Replacing side chains in a nanobody against a TIGR03067 domain protein

The target, a TIGR03067 domain-containing protein from a Planctomycetaceae bacterium: MRVLTTAVVAGLLLAGSAFGEDAETAIKPKKIQGTWERRIEKENLKVVVVKIITPTHLAVFHQTDSNGHHTLQGHGGTYELKGNIFTEKYEFSSNENLIGKDSVSQLKLVGDELHQTWIDNGRPRATEVWTRVKSPKRD

The starting nanobody, numbered sequentially along its chain: EVQLQASGGGLVQAGGSLRLSCAASRSVSFSYESGWYRQAPGKQRELVASIDIVGDTNYPDSVKGRFAISRDNAENTVYLQMNSLKPEDTAVYYCNTRINPTIEFWGQGTQVTVSS

Modelled complex:
Amino acid sequence: MRVLTTAVVAGLLLAGSAFGEDAETAIKPKKIQGTWERRIEKENLKVVVVKIITPTHLAVFHQTDSNGHHTLQGHGGTYELKGNIFTEKYEFSSNENLIGKDSVSQLKLVGDELHQTWIDNGRPRATEVWTRVKSPKRD
Amino acid sequence: EVQLQASGGGLVQAGGSLRLSCAASRSVSFSYESGWYRQAPGKQRELVASIDIVGDTNYPDSVKGRFAISRDNAENTVYLQMNSLKPEDTAVYYCNTRINPTIEFWGQGTQVTVSS
């Protein structure tokens, strides 16, 4: 069934205040700007993914240290944010076949966390949770 | 066009073993989620092994205990060790990898044939 995700995203953006519309619908673009990270550490494995969002562009870096071996991959481009629907439009990448492709997700801000639920063919797939990276000069 | 190269297939007798390899070019990383799938003639493609960003693996019951997926980031390669092979394991085997949950890349298939 392919309809559920589309209905949730489209229909709830306009729900009234009695139904919690403000909490689940629109996100101001400035609120997602900044540096976000995901860190995963296990014995002999360290993964750091950094997402940088400017007013016009995003960049993502995947850094992996595994059994003493270090790798780095990256991609990025422009984006659109319509309500809480985020579209990443890839224009540069360590994987050239990514250039020209798009990814769609639904965003939710929860404190210092950005919850990104990836949308595939109108259906939610997985949620990744990003933590805002604080600048020493701001604090 | 092809970003992944699967190899190691062939003909093997029942009870035997094979090790499949999936190598990526410099432009593709196996650091997120990767998997092996198979498709027998007249059947739908099915997952046989996956490995996620932290190295946790998953297998369907039909191959659990016989197949093992592993990842070598230094060689930029994902492997499928297949032991105790049965004729019903005969299929074309494909590998894939993802950069996020929605964007995936596939390799060309490699034929595995298990004779009785």

Every structure and outcome here was computed, and none was measured in a laboratory.

Trial 1. We begin with I53F+V54I+I99T. In the binder's CDR2, I53 lay against target I40 and V47, while V54 touched target I40 and K42. In CDR3, I99 only grazed target H75 and L98. Under this variant, interaction with the target was predicted to be disfavoured. No reliable pose emerged, so no single replacement could be blamed, and the starting design remained the baseline.

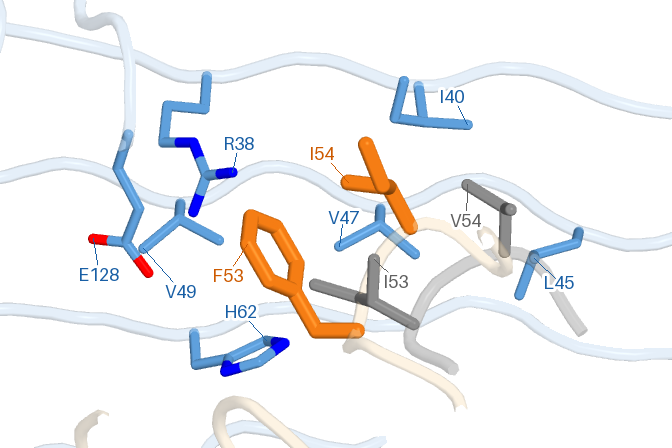
I53F+V54I near target I40, L45 and V47, with old side chains gray, new ones orange and target residues blue. In every panel, a dashed line is a polar contact in that particular model; the text follows the consensus of the predictions, so the two can differ.

Trial 2. N100I+P101A+T102I changed CDR3, where all three original residues rested on target W118. N100 also hydrogen-bonded to target Y90 and S103, P101 touched A126, and T102 touched D120. Carrying these replacements, the binder was predicted to bind about as well as the baseline, which stayed. Each still met W118, with I100 also against target Y90 and I102 against S103, D120 and R125. Added packing may have offset the lost hydrogen bonds.

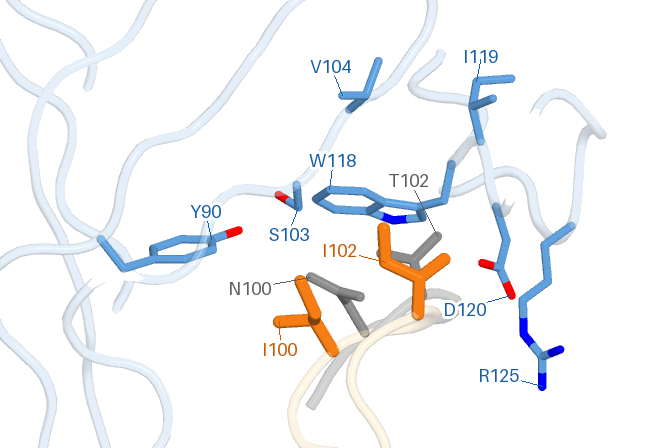
N100I+T102I beside target Y90, S103, W118 and D120.

Trial 3. P101K+T102D+F105V again changed the CDR3 pair on target W118, along with F105, which lay against target N95 and N97. As modelled, the combination appeared to impair binding severely, and it was dropped. The binder had no dependable placement. Charges may have suited the tryptophan surface poorly, though the loss of the F105 ring could also have mattered.

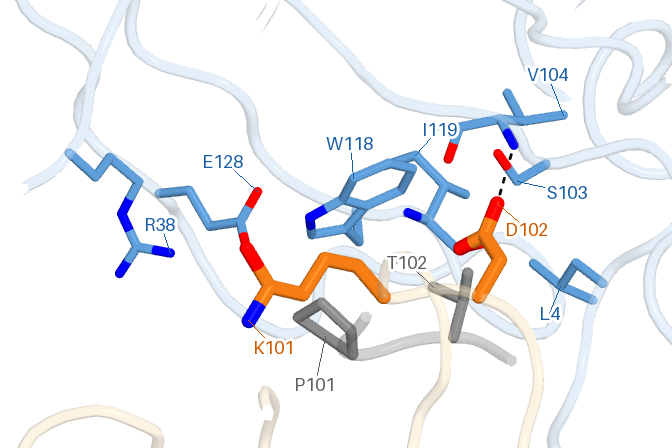
P101K+T102D near target S103, W118 and E128.

Trial 4. Next came Y32R+I103V+F105Y. In CDR1, Y32 hydrogen-bonded to target E128, while in CDR3, I103 sat against target Y90 and L98, and F105 against N95 and N97. Relative to the baseline, this made a poorer predicted binder, and it was set aside. Without a trustworthy pose, there were no contacts to explain why.

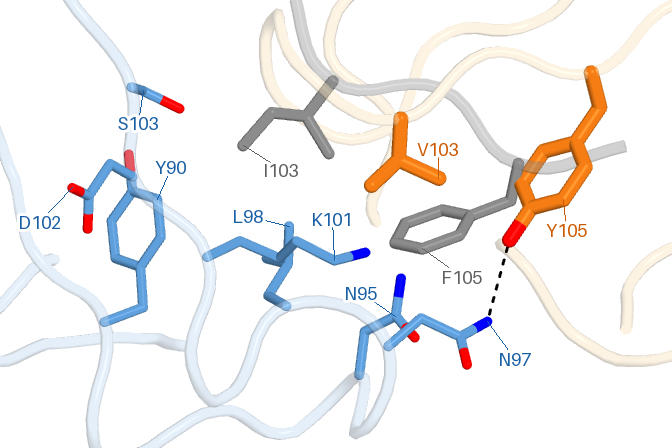
I103V+F105Y near target Y90, N95, N97 and L98.

Trial 5. S29L+I53W+I103F enlarged a residue in each CDR. S29 had touched target Q73, I53 had touched I40 and V47, and I103 had touched Y90 and L98. The prediction was that this set likely disfavoured complex formation, so the baseline held. The pose was uncertain, and crowding at one of these sites was only a possibility.

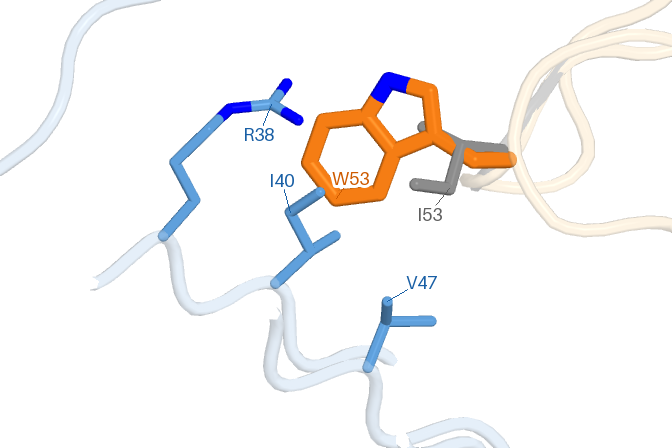
I53W near target R38, I40 and V47, with the variant laid onto the earlier design's pose.

Trial 6. P101V stood alone, replacing the CDR3 proline that lay on target W118 and A126. Under this variant, the modelled interaction was disfavoured, and proline stayed. No pose could be assigned with confidence. Since alanine had been tolerated here alongside other replacements, the trouble may have been valine's branched shape as much as the loss of proline's rigidity.

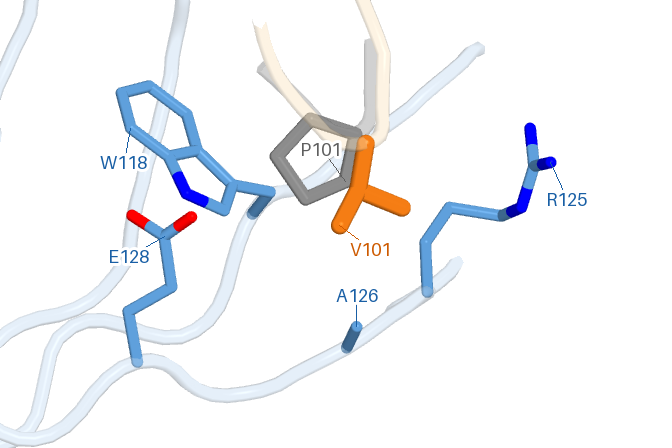
P101V beside target W118, R125 and A126.

Trial 7. N100H replaced the CDR3 asparagine that hydrogen-bonded to target Y90 and S103 and touched W118. Carrying it, the nanobody was predicted to be a stronger binder, and it became the baseline. H100 gave up the bond to S103 but kept the one to Y90, and packed against both Y90 and W118. A ring that can also hydrogen-bond plausibly suited these aromatic neighbours. Elsewhere, salt bridges appeared from binder E33 to target R125 and from binder R98 to target D120.

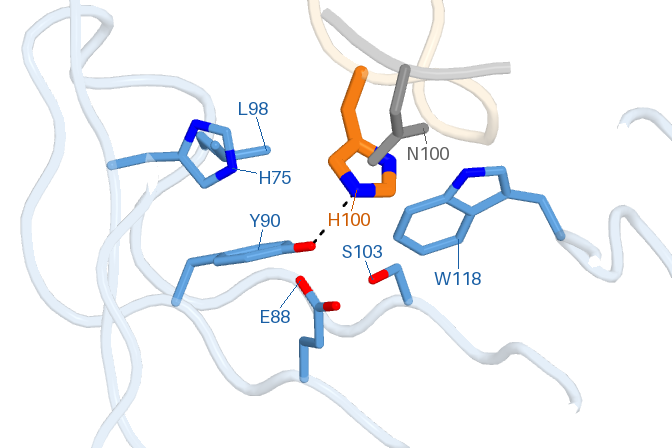
N100H among target Y90, S103 and W118.

Trial 8. I53F was now tried by itself, at a CDR2 position that in this baseline only brushed target V47 and H62. In the model it appeared to enhance binding, and it was carried forward. F53 reached target I40, and binder S29 gained hydrogen bonds with target Q73 and S94. The larger side chain probably filled space over this hydrophobic patch. Trial 1 had included the same replacement, so a combination's result need not apply to each member.

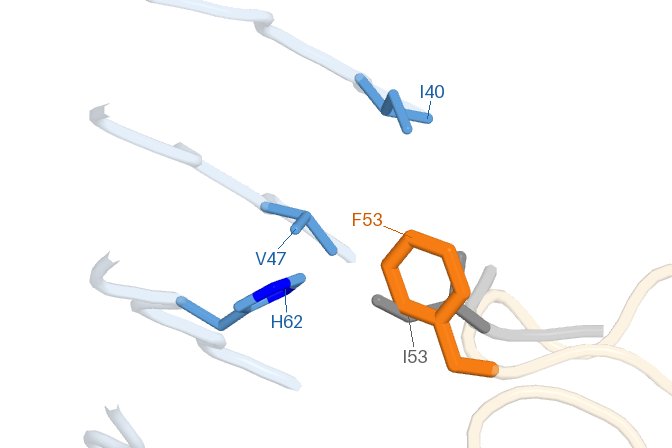
I53F beside target I40, V47 and H62.

Trial 9. S29K+G55L+I99L touched all three CDRs. S29 had hydrogen-bonded to target Q73 and S94, G55 had scarcely met K42, and I99 had lain against N95, N97 and L98. Relative to the baseline, this made a better predicted binder, and all three were kept. K29 packed on target S94 and made a backbone hydrogen bond with N95, L55 reached L45, and L99 held N95 and L98. Binder F53 also gained target V49 and H62. Broader hydrophobic coverage by CDR2 may have helped, but the credit could not be divided.

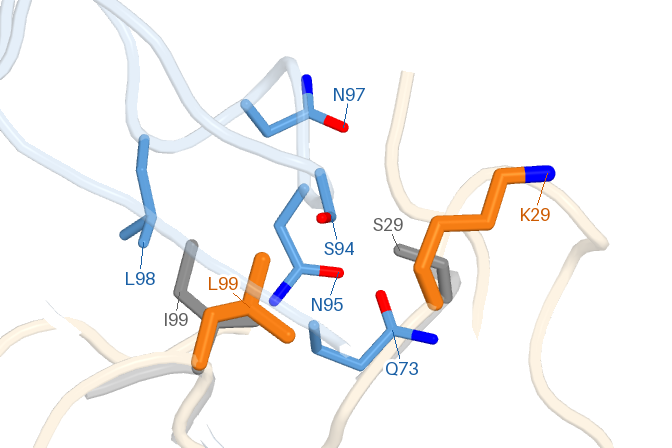
S29K+I99L near target Q73, S94, N95 and L98.

Trial 10. S31I replaced a CDR1 serine that had no lasting contact with the target. The model suggested that it likely left complex formation unaffected, and serine stayed. Isoleucine found no steady partner either, presumably because this position lay too far from the target.

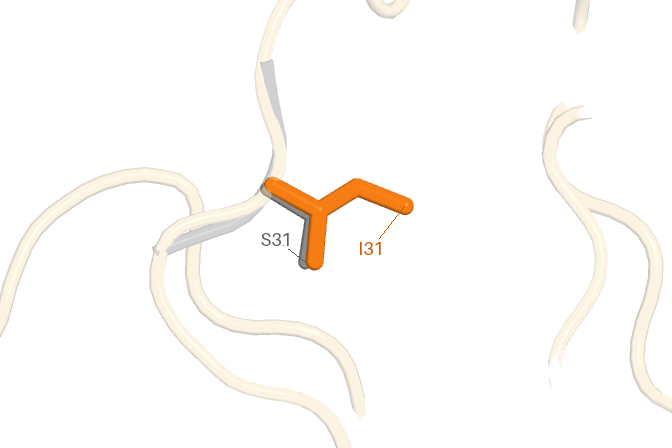
S31I, with no target residue close enough to be drawn.

Trial 11. I103D replaced the CDR3 isoleucine lying against target Y90, L98 and K101. Under this variant, interaction was predicted to be strongly disfavoured, and it was discarded. D103 lost Y90 but still touched L98 and K101, and even formed a salt bridge with the lysine. That bridge probably could not repay the cost of stripping water from a carboxylate in a partly hydrophobic site.

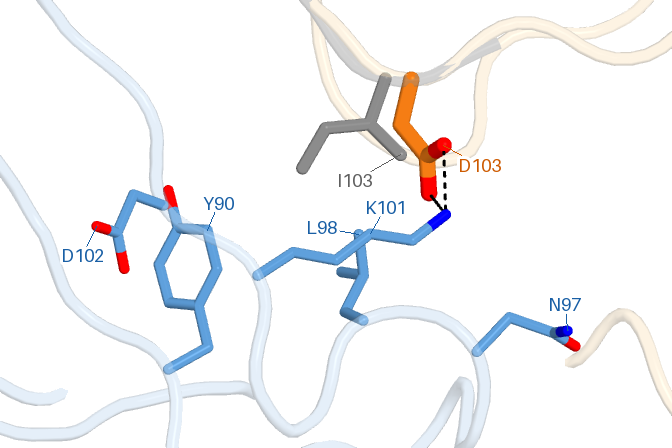
I103D among target Y90, L98 and K101.

Trial 12. K29V+L99V+F105V put valine in CDR1 and CDR3. K29 had engaged target S94 and N95, L99 had touched N95 and L98, and F105 now rested on K101. Carrying these, the nanobody was predicted to be a weaker binder, so the baseline stood. The pose shifted. V99 kept its partners, but V29 only skimmed target T71 and Q73, V105 moved to N97, and binder F30 lost target H62, Q73 and N95. Loosening of CDR1 was one plausible cause.

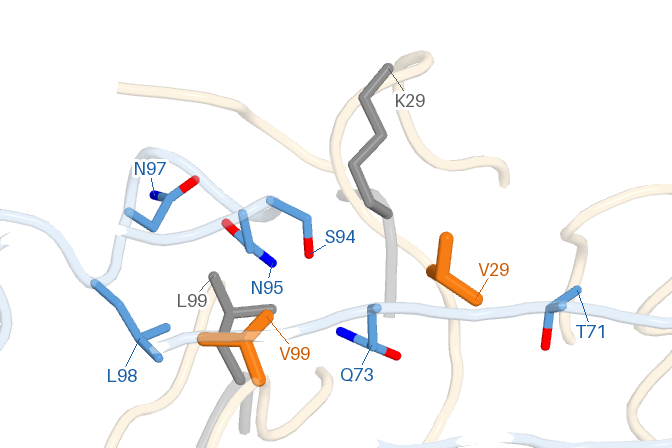
K29V+L99V near target Q73, S94, N95 and L98.

Trial 13. K29F changed only the CDR1 lysine at target S94 and N95. As modelled, it appeared to impair binding greatly, and lysine stayed. F29 made just a glancing contact with target Q73, and neighbouring binder F30 lost its backbone hydrogen bond with N95. A rigid, nonpolar ring probably fitted this polar target loop less well than a flexible lysine.

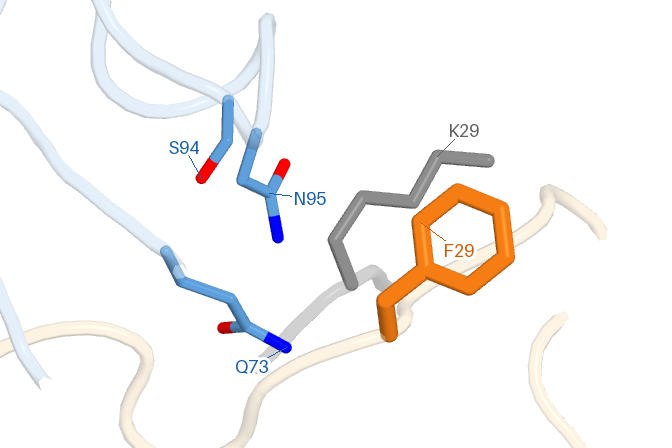
K29F near target Q73, S94 and N95.

Trial 14. I103L returned to the CDR3 contact with target Y90, L98 and K101. Relative to the baseline, it made an equivalent predicted binder, and it was not adopted. L103 held L98 and K101 but not Y90. Aspartate had lost Y90 too, so the difference between them suggested that hydrophobic character mattered more here than that particular contact.

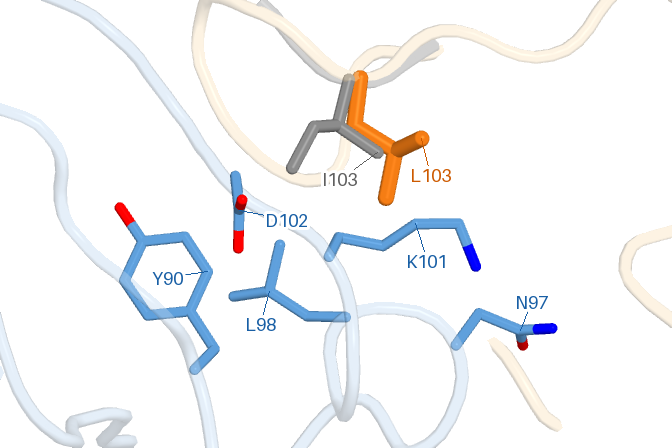
I103L among target Y90, L98 and K101.

Trial 15. Y32F removed the hydroxyl from the CDR1 tyrosine that hydrogen-bonded to target E128. By prediction, this likely disfavoured complex formation, and tyrosine stayed. F32 hardly reached target R125 and E128, while binder F53 lost target V49 and binder V54 lost V47. The hydroxyl seemed to anchor CDR1 and perhaps to steady CDR2.

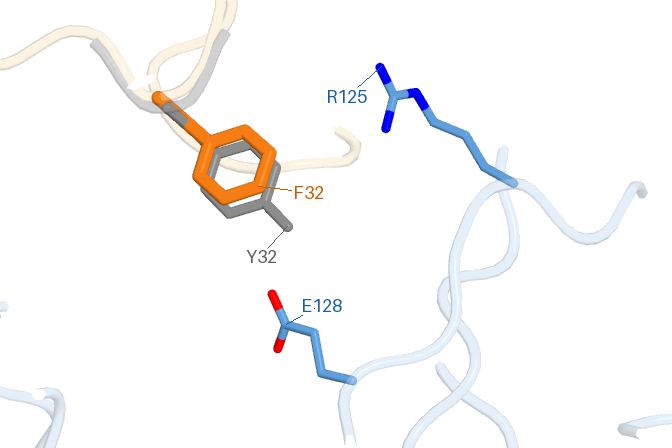
Y32F near target R125 and E128.

Trial 16. V54K+L99F+F105I spanned CDR2 and CDR3. V54 had packed on target I40 and V47 and made a backbone hydrogen bond with K42, L99 had touched N95 and L98, and F105 had touched K101. Under this variant, the computed interaction was heavily disfavoured, and the baseline was unchanged. K54 lost V47, F99 added N97, and I105 merely grazed N97. Binder K29 and F30 also lost packing. A positive charge on a hydrophobic patch beside target K42 was a reasonable suspect, though it was never tested alone.

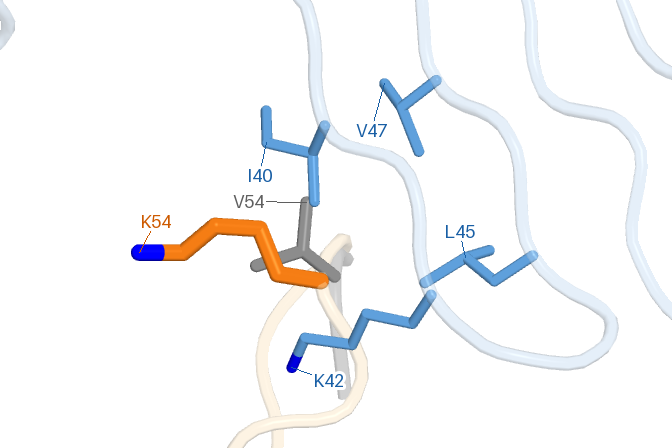
V54K near target I40, K42, L45 and V47.

Trial 17. F53W enlarged the CDR2 ring resting on target V47, V49 and H62. Carrying it, the nanobody was expected to bind more weakly, and phenylalanine stayed. W53 kept the same partners, but binder V54 traded target V47 for L45, and binder L55 lost L45. The extra bulk may have nudged the rest of the loop out of place.

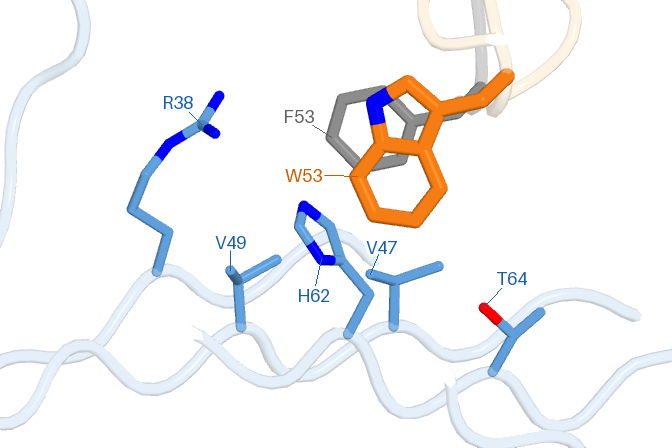
F53W among target V47, V49 and H62.

Trial 18. Y32K replaced the CDR1 hydrogen-bond partner of target E128. In the model it appeared to impair binding sharply, and it was not kept. K32 formed a salt bridge with E128 but came close to the positively charged target R38. Binder K29 lost target S94 and N95, and binder F30 lost H62. Repulsion, together with the missing ring, may have unseated CDR1.

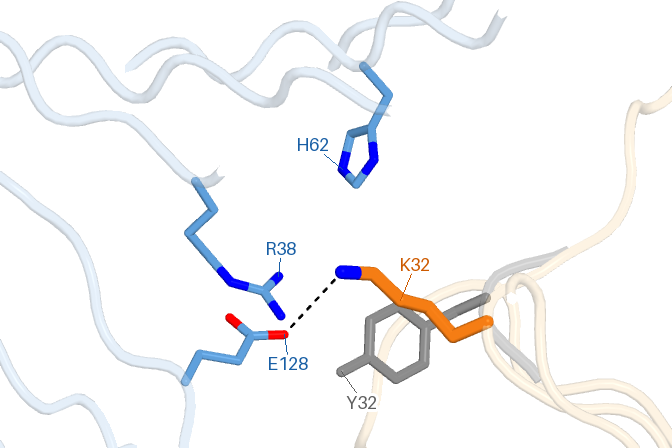
Y32K near target R38, H62 and E128.

The best design overall came from trial 9 and carried S29K+I53F+G55L+I99L+N100H. It was predicted to bind far better than the start, with a confidently modelled interface.

Its sequence: EVQLQASGGGLVQAGGSLRLSCAASRSVKFSYESGWYRQAPGKQRELVASIDFVLDTNYPDSVKGRFAISRDNAENTVYLQMNSLKPEDTAVYYCNTRLHPTIEFWGQGTQVTVSS

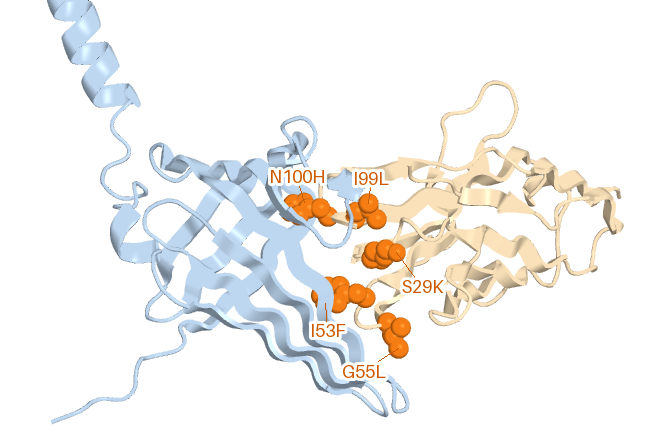
The whole final complex, with the target pale blue, the binder pale orange and side chains differing from the start as orange spheres.

So what did the predictions favour against this target? In CDR3, they favoured histidine at binder position 100, able both to pack and to hydrogen-bond at target Y90 and W118, followed by proline at 101 and a hydrophobic isoleucine or leucine at 103. In CDR2, they favoured phenylalanine at 53 over target V47, V49 and H62, with V54 and L55 covering the adjoining hydrophobic surface. In CDR1, they favoured tyrosine at 32 for target E128, and a flexible lysine at 29 that left binder F30 seated. Binder E33, D56 and R98 supplied salt bridges to target R125, K42 and D120, respectively, though none was tested by replacement.

The predictions argued against tryptophan at binder position 53, valine at 101, phenylalanine at 29 or 32, and added hydrophobicity at 31, which gained nothing. Above all, they warned against introducing a charge just because an opposite one lay nearby. Aspartate at 103 and lysine at 32 each made a salt bridge, and each greatly weakened predicted binding.